# Nanobody swaps against L-asparaginase

A phenylalanine on a helix of the target, L-asparaginase from Flavobacteriaceae, is the landmark of this site. The starting nanobody gathers two of its binding loops, CDR2 and CDR3, around that ring. All structures and binding outcomes here come from computer prediction, and none is measured.

Target sequence: MITILTTGGTIEGLEYDKIDKAPEKAPISIEDHLSRIDIAPEYDIKEVFSKDSRFVNRRDRDLLLREIEFAENDKIIITHGTLTMVETALFLGKLNLDKTIVLTGAFVLGTDPKTDAFENLSFALTKVSSVEKGVYIAMHQTLFPWNNVQKNMQENRFENIKK

Starting nanobody: EVQLLESGGGEVQPGGSLRLSCAASGFPIGYRATSWYRQAPGKQREWVSTITRIGFTKYAESVKGRFTISRDNAKNTLYLQMSSLRAEDTAVYYCARTFRGKGPGKPSEIDVWGQGTLVTVKP

Here is the predicted structure of the unmutated complex.
Amino acid sequence: MITILTTGGTIEGLEYDKIDKAPEKAPISIEDHLSRIDIAPEYDIKEVFSKDSRFVNRRDRDLLLREIEFAENDKIIITHGTLTMVETALFLGKLNLDKTIVLTGAFVLGTDPKTDAFENLSFALTKVSSVEKGVYIAMHQTLFPWNNVQKNMQENRFENIKK
Amino acid sequence: EVQLLESGGGEVQPGGSLRLSCAASGFPIGYRATSWYRQAPGKQREWVSTITRIGFTKYAESVKGRFTISRDNAKNTLYLQMSSLRAEDTAVYYCARTFRGKGPGKPSEIDVWGQGTLVTVKP
């Protein structure tokens, strides 16, 4: 059993222009994405918040942490916008939680036929059941530990820090 | 050996207060989520409150605003401060430790139970 916590972002089809006016309802849900993927493990899913990750703050991260701490399952997937996903991974990773937590998202809008959302979600679901407890980012068919990952803003992808 | 030992139960009049204590041994109390449960005569054991490893607290709706869970890591002790007590709070109260990595709220998620302490609220 896997717990999925959603926080908004491009994976849900949300376009965050320079004007911060998110729609009332996401154009595509994480459950809509999952309906297209054959998923072996059962899951439950909860929206924690829905924000452009530029505006995710400490109070939002505390709310996410509370949901993680009270989750029945020890395997957690968090869907998150890519811009500050590393900051959220660092926040959670430093706490040495007794859970397996995998963050993922999308660089291509979830409503786009070419979206990377399905690949990233499918990979995250596979990895959360097979890796040791800890905090990871699952993007680009690659699993990054929380303490060895950065976002390459020029190439719009995640990569190891190498240090 | 891991053990939980409750104390502080007793008789009290409606509207009164009690503080329950749960001394932990064999593990640091701040390293695990710990909870209070209670069992009234003839009823199933029910969740009352939890404090997580990080210190978040959560309460059953029936006790919210009246009970406060806390812990003292230096004394290795969990507490339940009960106030505005009612007849329906009469029960045996149990201290409990949640399985590593599991969420609180169900008896099946508990790996260590205390022996219990009786709280009686006179009608």

Numbering is sequential along each chain and follows no antibody scheme. The landmark is target Phe70. CDR2 lies along its helix, also meeting target Leu65, Arg66 and Glu69, while CDR3 reaches the target loops bearing Glu72 and Asp98. Each design makes one swap in the working design, the best nanobody so far, and is compared with it.

## CDR3 and the target's loops

Q: I'm tempted to drop G103N from the panel. Would that mean missing a better predicted binder?

A: No, drop it; predicted binding declines sharply. Binder Gly103 makes backbone-to-backbone hydrogen bonds with target Ala71 and Glu72, whereas the asparagine design cannot be placed reliably. Such a close approach between main chains probably leaves little room for a side chain.

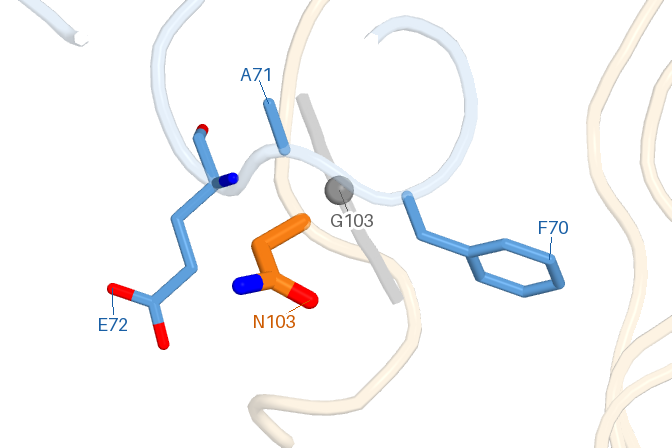
G103N laid onto the earlier pose, with the old residue gray, the new one orange, and target Phe70, Ala71 and Glu72 blue. Throughout, dashed lines are the polar contacts of just the one model drawn; only those that persist from model to model count as bonds in the text.

Q: Is G101D predicted to be a stronger binder than the working design, or a weaker one?

A: A weaker one. The backbone of binder Gly101 hydrogen-bonds to target Lys99, and with aspartate no dependable pose emerges. The loop may need glycine's small size or flexibility to make that bond.

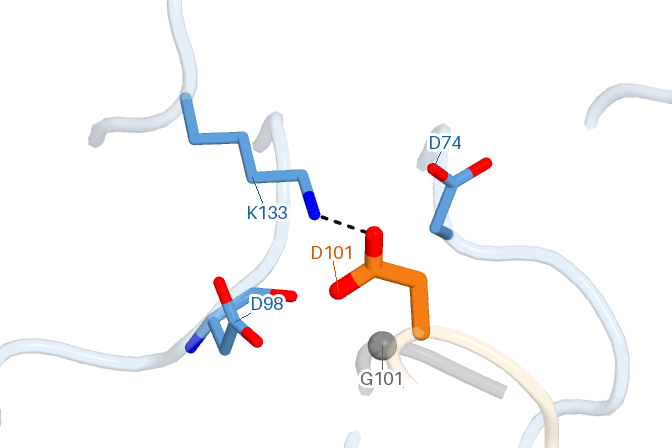
G101D with target Asp74, Asp98 and Lys133.

Q: How would you characterise the impact of E109K on the bound state?

A: The modelled bound state is greatly destabilised. Binder Glu109 sits near target Glu72, so reversing its charge might seem to turn repulsion into attraction. Yet the lysine design has no trustworthy placement, and the contacts do not explain why.

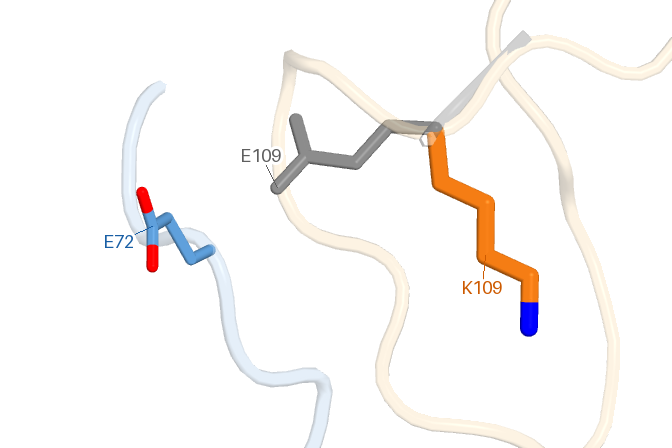
E109K laid onto the earlier pose, with target Glu72.

Q: Up, down, or flat: predicted binding after G105K?

A: Up, and the swap enters the working design. Neither glycine nor lysine at binder position 105 holds a lasting contact with the target. Elsewhere, binder Glu109 is no longer close to the like charge of target Glu72, so the benefit may come indirectly from a shift in the loop.

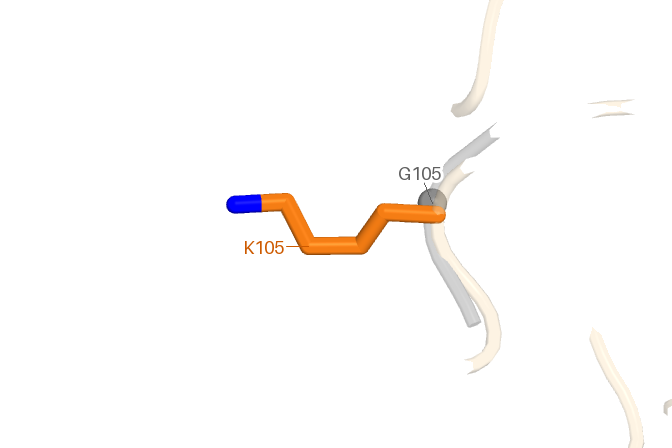
G105K, with no target residue near enough to draw.

## The Phe70 helix and its surroundings

Q: T52R: keep or toss, binding-wise?

A: Toss; computed binding is far worse. Binder Thr52, in CDR2, hydrogen-bonds to target Glu69 and rests against both Glu69 and Phe70. Arginine could in principle pair with the glutamate, but the design finds no convincing pose. Its long side chain probably overfills a space suited to threonine.

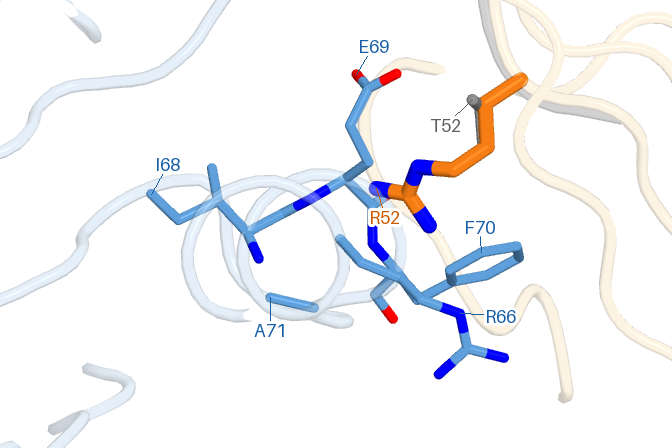
T52R laid onto the earlier pose, with target Arg66, Glu69 and Phe70 among the residues drawn.

Q: If I leave out G101F, do I miss a better binder?

A: No, leave it out; predicted binding falls steeply. Binder Gly101 offers a backbone hydrogen bond to target Lys99, while the phenylalanine design's placement is uncertain. With both an acid and an aromatic ring faring poorly, the likely trouble is having a side chain here at all.

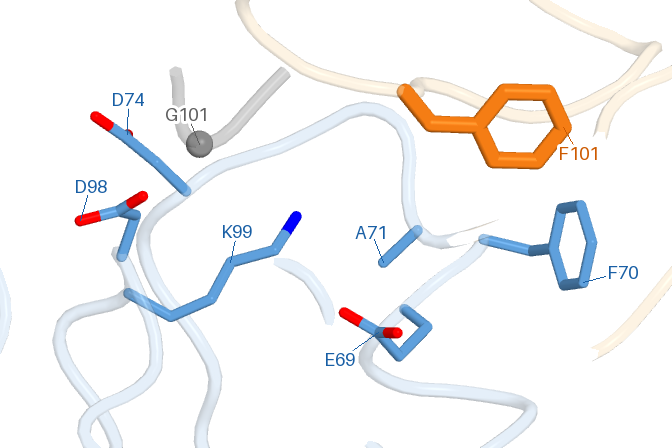
G101F laid onto the earlier pose, with target residues including Asp74, Asp98 and Lys99.

Q: Which better describes K58Q: stronger than the working design, or weaker?

A: Much weaker, by prediction. Binder Lys58 lies against target Phe70, and the glutamine design yields no reliable complex. Lysine's long hydrocarbon stem and positive tip can both suit an aromatic ring, and a shorter, neutral amide may be a poor substitute.

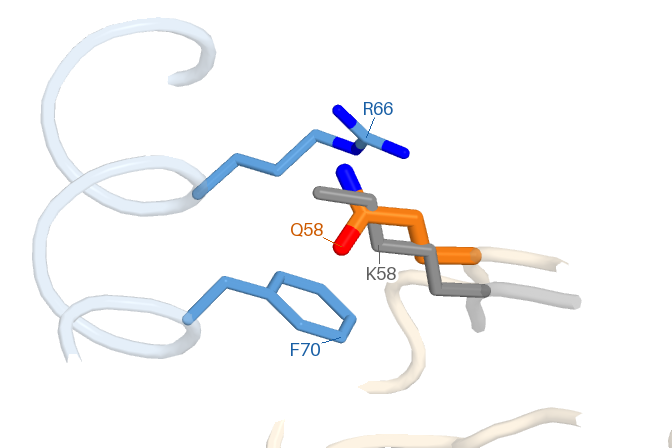
K58Q with target Arg66 and Phe70.

Q: What does I54E do to the bound state?

A: It strongly destabilises the modelled complex. Binder Ile54 nestles against target Leu65 and Glu69, and its backbone hydrogen-bonds to Glu69. The glutamate design has no well-defined pose. A negative charge beside a leucine and another glutamate would plausibly suffer both loss of water and repulsion.

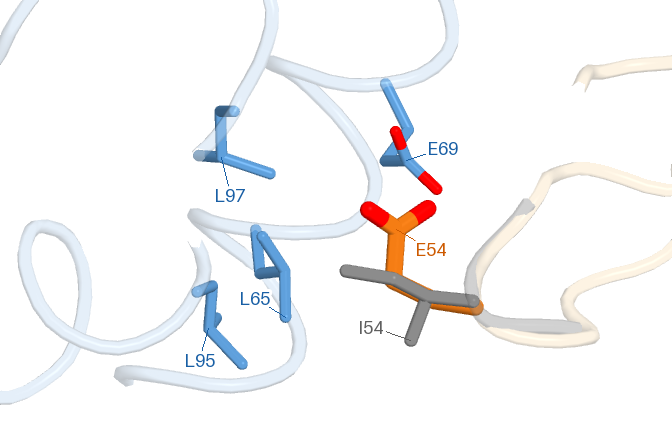
I54E laid onto the earlier pose, with target Leu65, Glu69, Leu95 and Leu97.

## CDR3 on the way to target Asp98

Q: After F99K, is predicted binding up, down, or flat?

A: Up, so the working design now carries G105K/F99K. Neither binder Phe99 nor the lysine replacing it touches the target consistently, so the contacts leave the gain unexplained. Lysine may suit a water-facing position better, or add distant attraction to the target's acidic loops.

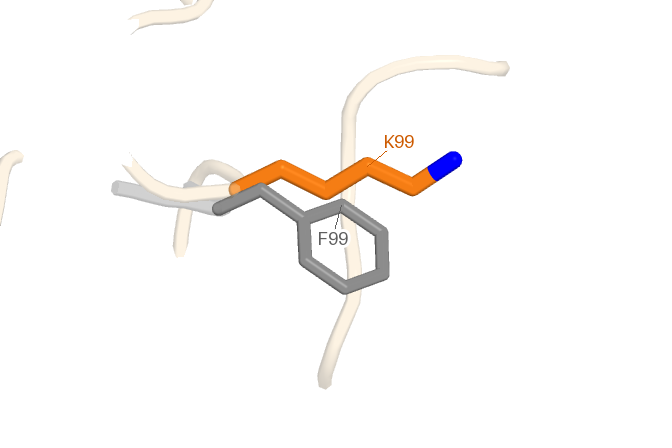
F99K, with no target residue close enough to show.

Q: Keep or toss R100Y?

A: Toss; expected binding worsens greatly. Binder Arg100 forms a salt bridge with target Asp98, while tyrosine leans on Asp98 and Lys133. Other contacts shift too: binder Ile54 gains contact with target Leu65, binder Gly101 gains a backbone hydrogen bond to target Asp98, and binder Arg53 loses its bond to the backbone of target Leu95. Fitting in the bulky ring may strain the wider interface.

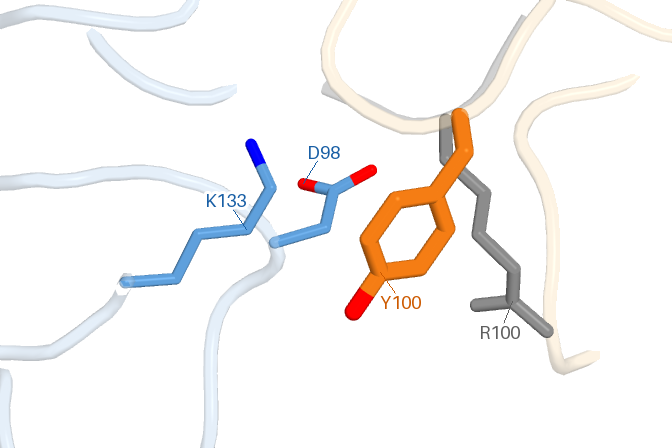
R100Y with target Asp98 and Lys133.

## The target's leucines and neighbouring acids

Q: Suppose I drop I54F from the panel. Would I be passing over a better binder?

A: Yes, keep it; it is predicted to bind far better and joins the working design. Just before the swap, binder Ile54 touches only target Glu69. Phenylalanine keeps that contact and its backbone hydrogen bond while reaching target Leu65, Leu95 and Leu97. The larger ring probably fills a hydrophobic patch that isoleucine covers incompletely.

The neighbours adjust as well. Binder Arg53 gains a backbone hydrogen bond to target Glu69, and binder Phe56 trades target Phe70 for Asp62. The gain comes even though binder Lys58 nears the like charge of target Lys46 and binder Gly103 loses its bond to target Glu72.

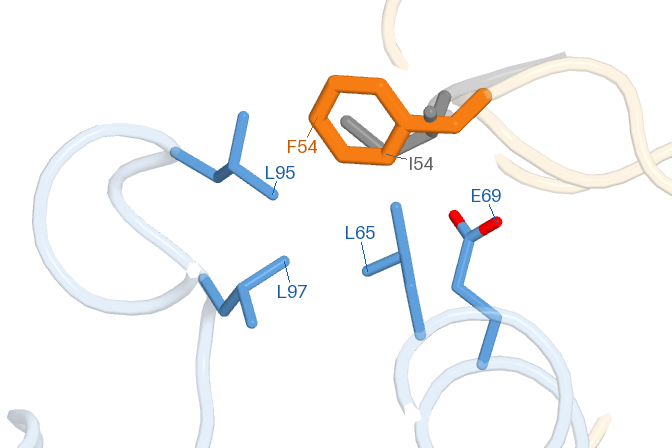
I54F with target Leu65, Glu69, Leu95 and Leu97.

Q: Does R100P make a stronger binder or a weaker one?

A: Neither; predicted binding is about equal, and binder Arg100 stays. Proline still rests against target Asp98 but cannot form the salt bridge. That bridge therefore looks dispensable, and its loss alone is unlikely to explain the tyrosine result.

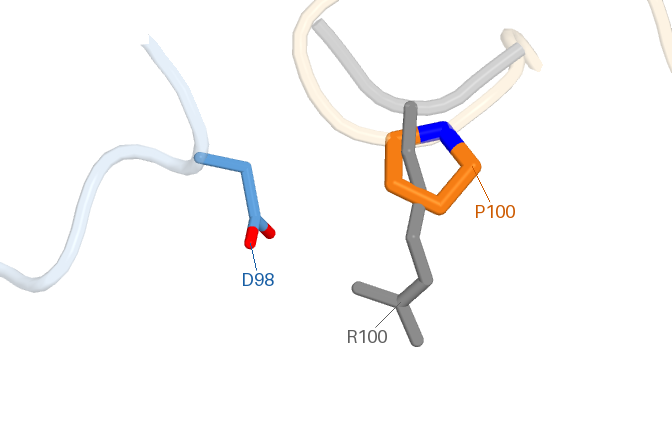
R100P with target Asp98.

Q: How does the bound state respond to G101E?

A: It is heavily destabilised in the prediction. Binder Gly101's backbone hydrogen bond to target Lys99 disappears. Glutamate instead touches target Lys133 and forms a salt bridge with it, but also approaches the negative target Asp74. Repulsion may contribute, although a need for glycine better fits all three replacements.

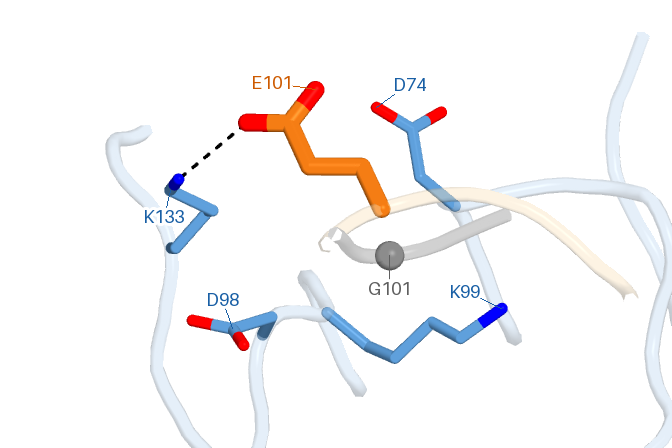
G101E with target Asp74, Asp98, Lys99 and Lys133.

Q: Up, down, or flat: computed binding with R100K?

A: Flat, so the working design is unchanged. Lysine keeps arginine's contact with target Asp98 but, despite its charge, makes no salt bridge. As with proline, the bridge seems to matter little.

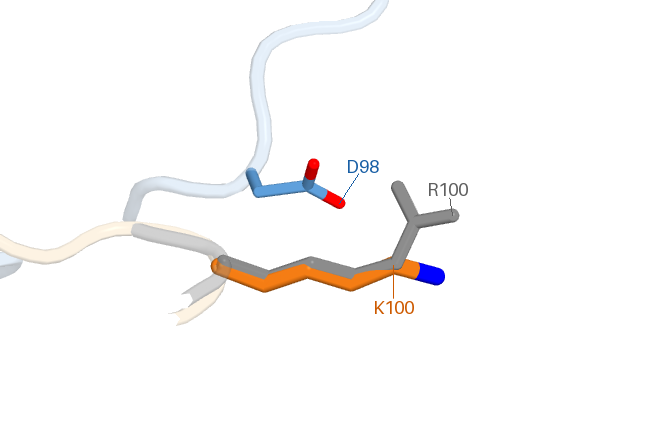
R100K with target Asp98.

## CDR2 along the target helix

Q: F54K: a swap to keep or to toss?

A: Toss; modelled binding is much poorer. Binder Lys54 retains the ring's contacts with target Leu65, Glu69 and Leu95, and the backbone hydrogen bond, but loses Leu97. Binder Arg53 exchanges its backbone bond to target Glu69 for a salt bridge with Asp98, binder Phe56 leaves target Asp62, and binder Lys58 moves away from target Lys46. A charged tip among leucines is probably costly, in keeping with the glutamate result.

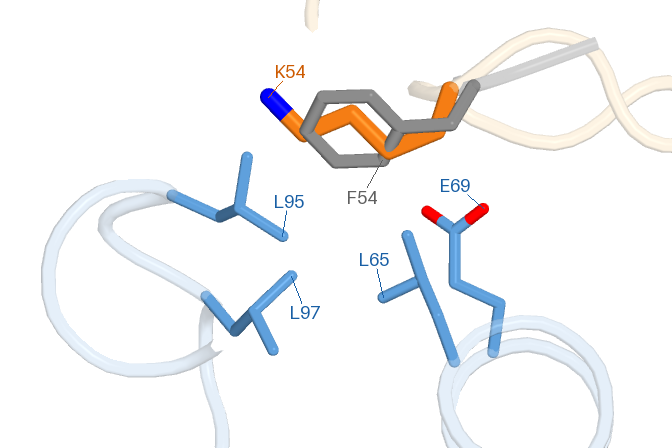
F54K with target Leu65, Glu69, Leu95 and Leu97.

Q: Would dropping F56W cost me a better binder?

A: No, drop it; predicted binding declines. Binder Phe56 lies across target Asp62, Leu65 and Arg66. Tryptophan keeps Asp62 and Arg66 but loses Leu65, and binder Thr57 loses its backbone hydrogen bond to target Arg66. The wider ring may nudge this stretch of CDR2 off the helix.

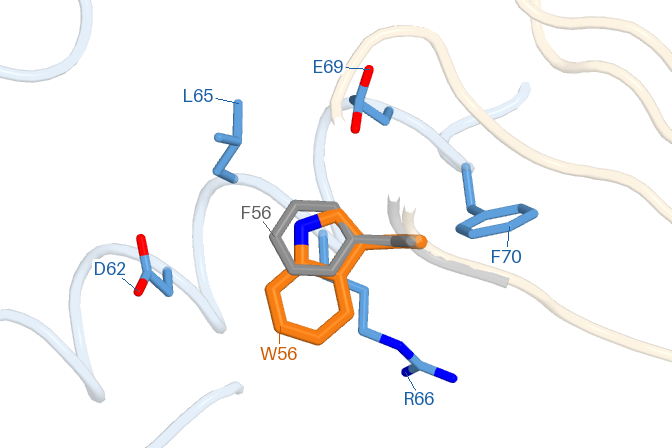
F56W with target Asp62, Leu65, Arg66, Glu69 and Phe70.

## The whole interface

The best design in the series carries I54F/F99K/G105K. It is predicted to bind far better than the start, and its interface is modelled with confidence.

Final nanobody: EVQLLESGGGEVQPGGSLRLSCAASGFPIGYRATSWYRQAPGKQREWVSTITRFGFTKYAESVKGRFTISRDNAKNTLYLQMSSLRAEDTAVYYCARTKRGKGPKKPSEIDVWGQGTLVTVKP

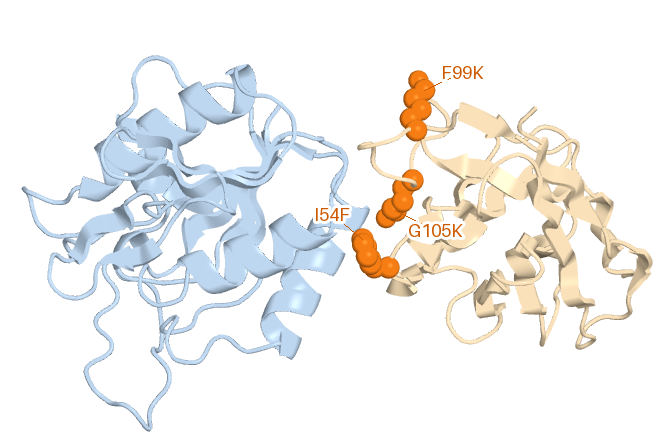
The final complex, with the target pale blue, the binder pale orange and the side chains that differ from the start as orange spheres.

The predictions favor a CDR2 closely fitted to the target helix. Binder position 54 does best with phenylalanine, spanning target Leu65, Leu95 and Leu97, and poorly with either charge. Binder Thr52 is preferred to arginine beside target Glu69, binder Phe56 to tryptophan along the helix, and binder Lys58 to glutamine against target Phe70.

In CDR3, they favor glycine at binder positions 101 and 103, where the backbone makes the hydrogen bonds. Binder position 100 accepts arginine, lysine or proline against target Asp98, but not tyrosine. Lysine helps at binder positions 99 and 105 without lasting target contact, yet hurts at 109, so positive charge is no general remedy. Above all, the predictions favor covering the leucine patch with an aromatic ring and avoiding extra bulk where the binder already lies close to the target.